# Mutating a nanobody against an HTH domain-containing protein

Target, an HTH domain-containing protein: MKTQNDLLGVLSRHIGRERAAGAAALARELGIDTRQLRKLVSELRLEGIAVCAHPRDGYYIAETVEELEETCQFLHARSMHALTLESRLRKIPLSDLIGQLHLRT

Starting nanobody (VHH): QWQLVESGGGLVQAGGSLRLSCTASGFTLSNFLNGWYRQTAGNEREWVAYIWPRGSTDYADSVKGRFTISRDNAKNTVYLQMNSLKPEDTAVYYCATFVNTLTPTGAYWGQGTPVTVSS

A model of the two together, with the target as the first chain:
């Protein structure tokens, strides 16, 4: 059974964008499918490990603030797209939906 | 500024024990994930053991039951107790720390401490 520790073991050889490893290559090395790989990446990120992704280059551990910021901007864009879809389905402006999230704090 | 320094490696007979130490300067080890890795000649560096900020530990299958990772927060030091050593444990052992904030990012590595296990 491969865990997030096994993934981090492999990613420790891939520090910085220039050393990124493709998703297919990582999945093959670990003997898992790409769905399980994405799950393990998510688990590492939830633990605060700076696992970055680039569409052309694959996964790596951040070496610079710029690399981490790029990944965070990508995650932010995906979150905003999901909120936009929700606002359209509920027929409320996106700004109103975001305001409701603040009130739940 | 941030440094990790390993010590405790050496030559030991199979079945013997060694204790490796890794002392950090410039930062507090217990804020981050710390681990031991090893590398044999001609091979990629491989994971051995982790200790998490909250103190839980994880081990590679090849060392479970024989190796123990621990941390002394007062000394800012991580240890690897290696028991029942085998010739295949011969490697250079590296200490690592993985940072998870916007202050320095990435991983920090020690210089390595060689371990040779003779039969």
């Amino acid at each position: 059974m491969k865990t997030q520790n096994d993934l981090l073991g492999v990613l420790s050889r891939h520090i910085g964008r220039e050393r990124a490893a493709g998703a297919a290559a990582l999945a093959r090395e670990l003997g898992i499918d790409t769905r399980q790989l994405r799950k393990l990446v998510s688990e590492l990120r939830l633990e605060g490990i700076a696992v970055c992704a680039h569409p052309r280059d694959g996964y790596y551990i951040a070496e610079t603030v710029e690399e981490l910021e790029e990944t965070c901007q990508f995650l932010h864009a995906r979150s905003m797209h999901a909120l936009t879809l929700e606002s359209r389905l509920r027929k409320i402006p996106l700004s109103d939906l975001i305001g409701q999230l603040h009130l739940r704090t | 500024q941030w440094q990790l320094v390993e010590s405790g490696g050496g030559l030991v007979q199979a079945g013997g024990s060694l204790r490796l130490s890794c002392t950090a300067s410039g930062f507090t080890l217990s804020n981050f994930l710390n681990g031991w890795y090893r590398q044999t000649a001609g091979n990629e560096r491989e994971w051995v053991a982790y200790i998490w900020p909250r103190g839980s530990t994880d081990y590679a299958d090849s060392v479970k039951g024989r190796f123990t990772i621990s941390r002394d927060n007062a000394k800012n030091t991580v240890y690897l107790q290696m028991n029942s050593l085998k010739p295949e444990d011969t490697a250079v052992y590296y200490c690592a720390t993985f940072v998870n904030t916007l202050t320095p990012t990435g991983a920090y590595w020690g210089q390595g401490t060689p371990v040779t296990v003779s039969s």

Residues are numbered sequentially along each chain, not by an antibody scheme. All structures were modeled, and every binding outcome is a prediction from the modeled interface rather than a measurement.

The site on the target comprised a helix bearing N5, L8, G9, S12 and R13, the nearby I15, a patch from E47 to A50, and a stretch from I61 to L68. The nanobody met the helix mainly with its framework and CDR2, while CDR3 reached toward target G48, A62 and V65. Each step made one mutation in the current lead, initially the starting design.

## CDR3 beside target G48 and A62

Step 1, N100V, ranked far worse than the starting design. Nanobody N100 had rested against target G48, and with valine the complex could not be modeled confidently. A branched, nonpolar side chain probably suited this piece of loop backbone less well than a polar amide.

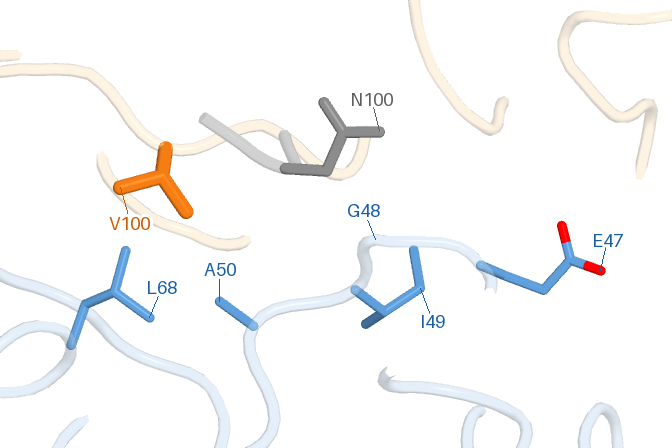
N100V laid onto the earlier pose near target G48 and I49, with the old side chain gray, the new one orange and target residues blue. Here and below, any dashes link polar atoms that lie close in one sampled model; the discussion ignores those that don't recur across predictions.

With T105G in step 2, computed binding went down. The threonine had only grazed target A62, E63 and T64, yet the glycine variant had no reliable placement. Removing the side chain may have cost that light contact or loosened CDR3.

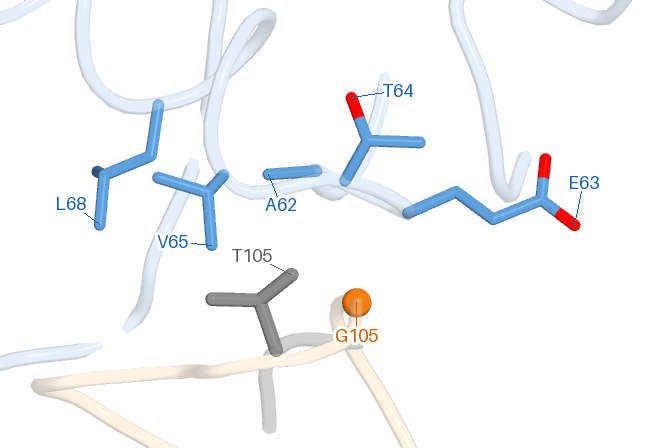
T105G beside target A62, E63, T64 and V65.

Predicted affinity also decreased in step 3, with T101I. Nanobody T101 had made marginal contact with target L68, and the variant's binding geometry was uncertain. So little contact did not explain the loss.

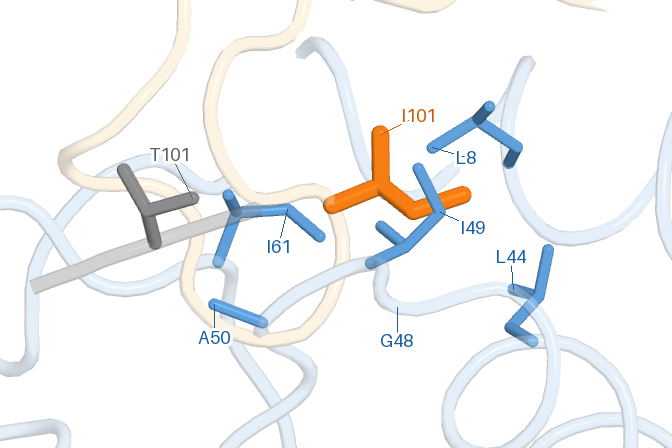
T101I laid onto the earlier pose, with target G48, I49 and A50.

Step 4, V99M, left the ranking about the same. Valine had brushed target G48 and A50, and methionine found no lasting partner, so its extra length apparently went unused. The starting design remained the current lead.

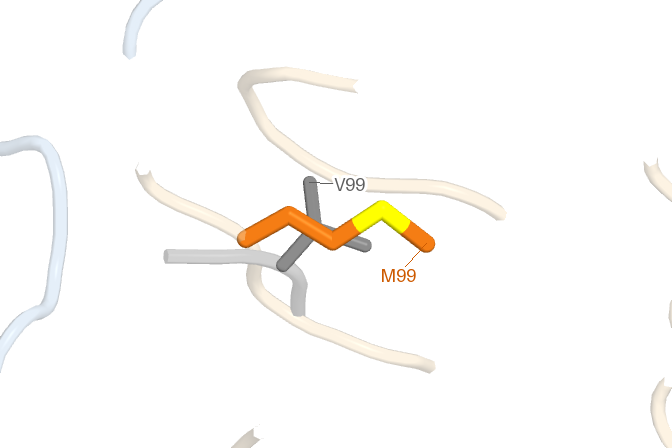
V99M, with no target residue close enough to be drawn.

## CDR2 against the helix

In step 5, Y50F sent computed binding sharply down. Nanobody Y50 had packed against target N5 and L8 and hydrogen-bonded to the backbone of G9. Phenylalanine lacks the hydroxyl needed for that bond, a likely reason why the variant gave no convincing complex.

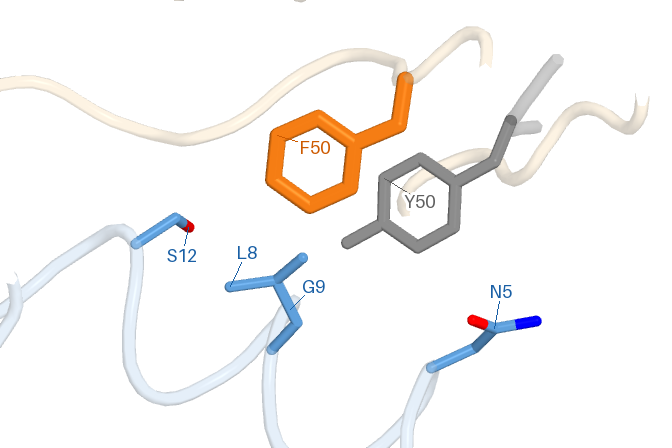
Y50F beside target N5, L8, G9 and S12.

## CDR3 near target I15 and the I61 stretch

Step 6, A107V, ranked better. Alanine had scarcely reached target I15, whereas valine packed against both I15 and I61, its added methyl groups plausibly filling a hydrophobic gap. Elsewhere, nanobody W52 gained contact with target I49, and nanobody T105 with target A62 and T64. In exchange, nanobody F98 left target S12, and nanobody G106 lost its backbone hydrogen bond with target A62. The A107V variant became the current lead.

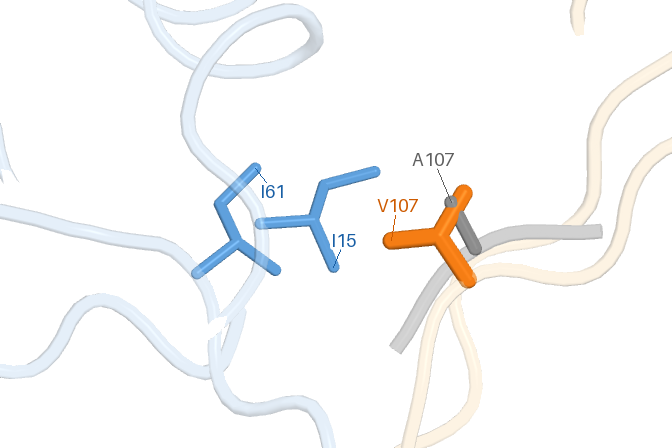
A107V with target I15 and I61.

T105Q, in step 7, greatly decreased predicted affinity. In the current lead, the threonine lay against target A62, T64, V65 and L68; with glutamine, no dependable pose emerged. The longer polar side chain probably fitted poorly on this close, largely nonpolar surface.

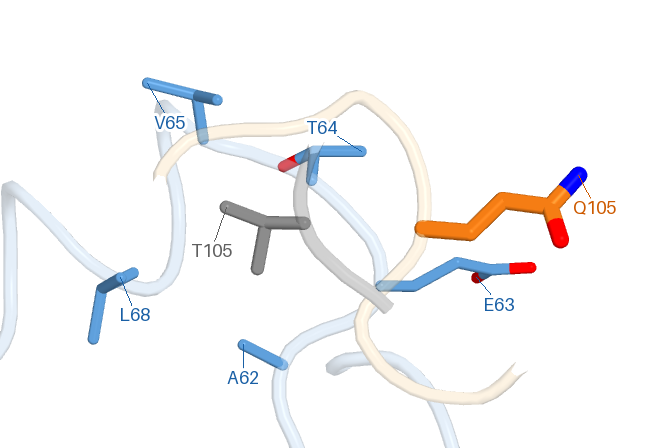
T105Q laid onto the earlier pose near target A62, T64, V65 and L68.

## CDR2 at target G9

Step 8 made Y50F in the A107V background, where it ranked worse. The ring still lay against target N5 and L8, but the hydrogen bond to G9 was gone, and nanobody W109 lost contact with target S12. Because the ring's packing survived, the result pointed to the hydroxyl as the missing piece.

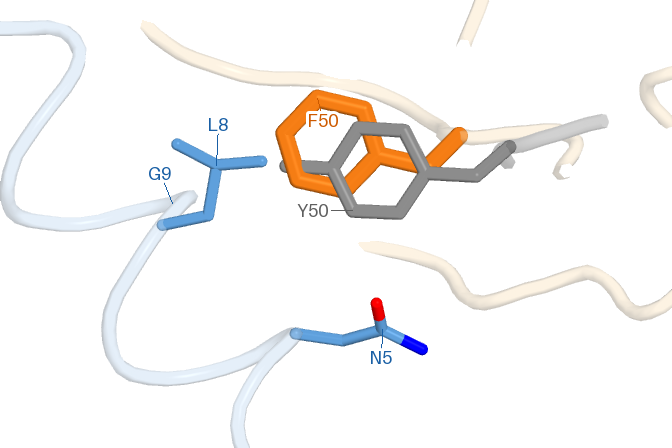
Y50F with target N5, L8 and G9.

## CDR3 around target V65 and I61

Computed binding hardly moved with T103F in step 9. Threonine had just reached target V65, and phenylalanine made no consistent contact, suggesting that the ring had no surface to bury itself against. The mutation was not kept.

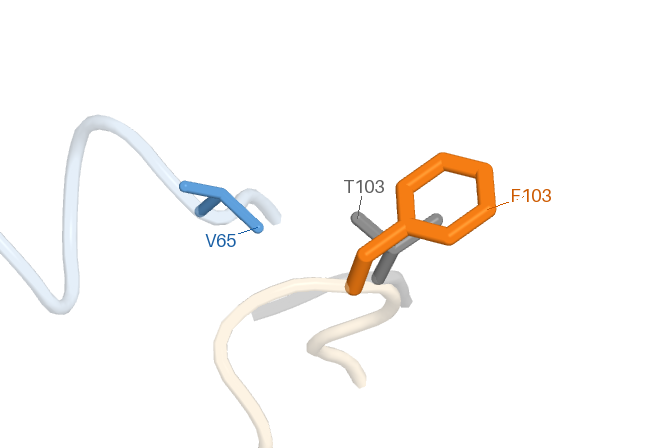
T103F near target V65.

Step 10, V107L, ranked worse than the current lead. Valine had fitted against target I15 and I61, while the leucine variant could not be placed with confidence. Since alanine had also ranked below valine, this spot seemed to select for size and shape as well as hydrophobicity.

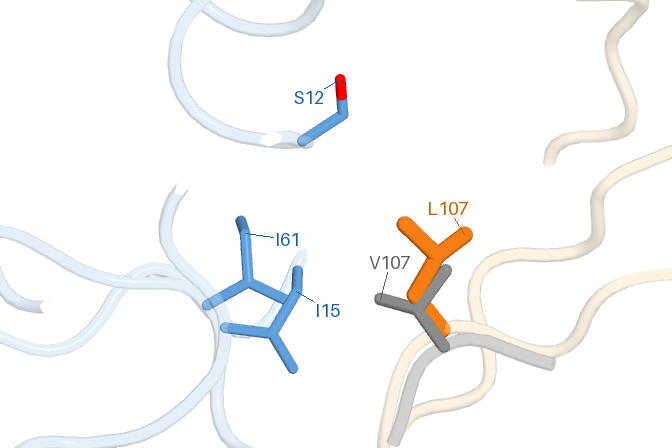
V107L beside target S12, I15 and I61.

In step 11, P104R greatly increased predicted affinity. Proline had made no stable target contact, and arginine only skimmed target V65. Meanwhile, nanobody T105, V107 and W109 lost their packing against target L68, I61 and I15, respectively. These contacts did not account for the gain. Replacing proline may have relaxed the loop, or the positive charge may have complemented acidic target residues such as E63, though no salt bridge was seen. The current lead became A107V+P104R.

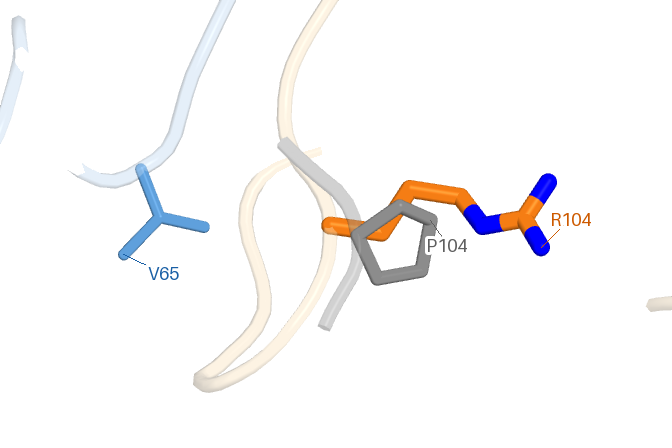
P104R near target V65.

## Polar contacts at target N5, G9 and G48

Step 12, D58N in CDR2, ranked about level with the current lead and was not carried forward. Like aspartate, asparagine touched target N5 and hydrogen-bonded to it, so the negative charge appeared dispensable. Nanobody W109 also regained contact with target I15.

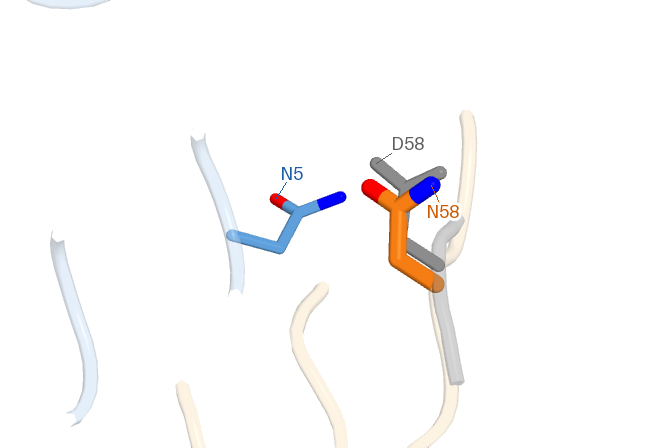
D58N with target N5.

When step 13 added Y50F to A107V+P104R, computed binding went down. The ring kept its place against target N5 and L8 without the bond to G9, and nanobody W109 again left target S12. New packing of nanobody L33 against target L8, and a hydrogen bond between nanobody W52 and target N5, evidently did not compensate.

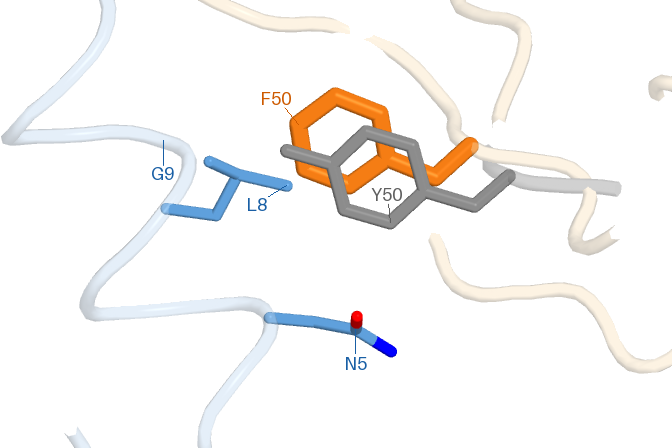
Y50F alongside target N5, L8 and G9.

Predicted affinity decreased steeply with N100D in step 14. In the current lead, this CDR3 asparagine hydrogen-bonded to the backbone of target G48; the aspartate variant yielded no trustworthy pose. Aspartate has nearly the same shape, but its side chain, like that of the valine tried earlier, cannot donate a hydrogen bond. Both results suggested that the position needed a donor.

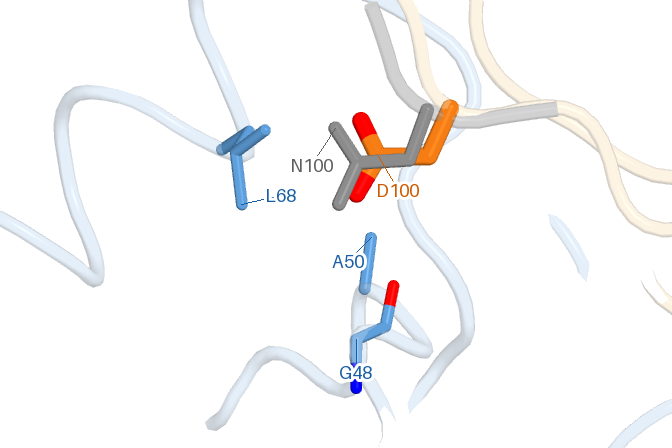
N100D near target G48, A50 and L68.

Step 15, Y50Q, ranked far worse. Glutamine formed a hydrogen bond to target N5 but gave up the packing against N5 and L8 and the bond to G9, while nanobody W109 regained target I15. Together with Y50F, this implied that position 50 was best served by a ring and a hydroxyl combined. The current lead stayed A107V+P104R.

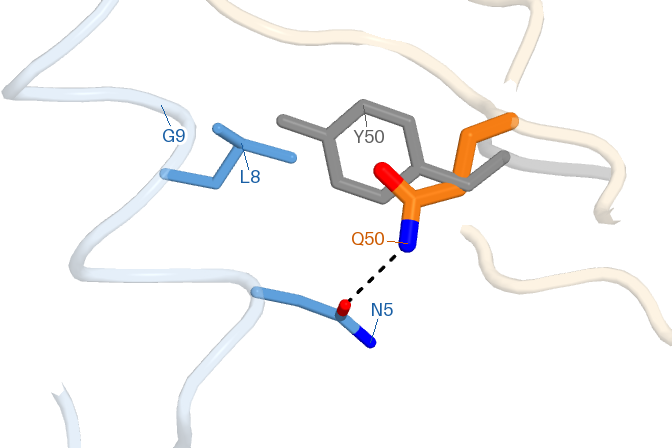
Y50Q beside target N5, L8 and G9.

## CDR3 along target A62 to V65

With T105V in step 16, computed binding went up. Valine kept threonine's packing against target A62, T64 and V65, though not E63. Nanobody F98 gained contact with target I49, and nanobody V107 recovered target I61. Valine preserves threonine's branched shape while replacing its hydroxyl with a methyl group. Given the losses with glycine and glutamine, this surface seemed to prefer a compact, branched, nonpolar side chain. The mutation was kept.

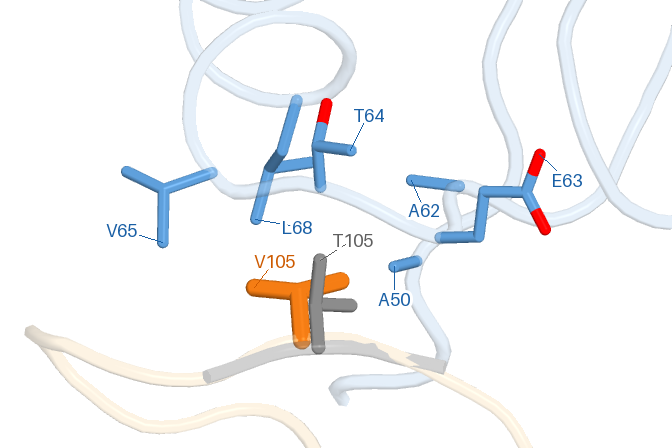
T105V with target A62, E63, T64 and V65.

## The whole interface

The best design overall was P104R+T105V+A107V. It ranked far better than the start, and its interface was predicted with confidence.

Final nanobody: QWQLVESGGGLVQAGGSLRLSCTASGFTLSNFLNGWYRQTAGNEREWVAYIWPRGSTDYADSVKGRFTISRDNAKNTVYLQMNSLKPEDTAVYYCATFVNTLTRVGVYWGQGTPVTVSS

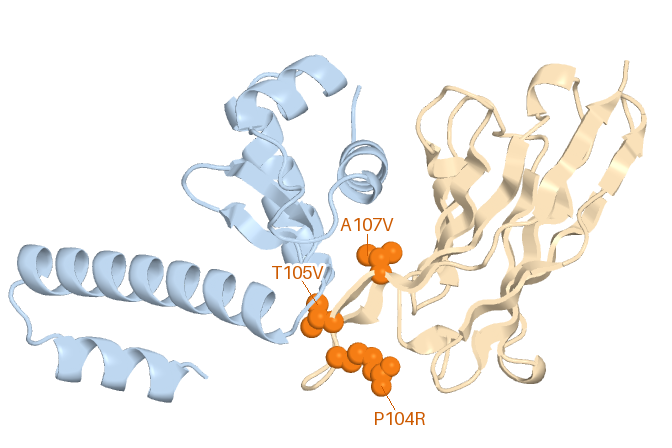
The final complex, with the target pale blue, the nanobody pale orange and the side chains that differ from the start as orange spheres.

The predictions favored a binder with hydrogen bonds to the target's backbone: tyrosine at nanobody position 50, packed on the helix and bonded to target G9, and asparagine at 100, bonded to target G48. They also favored valine at 105, against target A62, T64 and V65, and at 107, against target I15 and I61. Arginine was strongly preferred to proline at 104, for reasons the contacts left open.

Nanobody L33, Y37, E44, W47, W52, F98 and W109 completed the modeled interface but were never varied. Position 58 accepted aspartate or asparagine, and larger hydrophobic residues at 99 and 103 made little difference. The changes to avoid, according to the predictions, were removing the hydroxyl or ring at 50, losing the donor at 100, placing isoleucine at 101, and straying from valine's size at 105 or 107.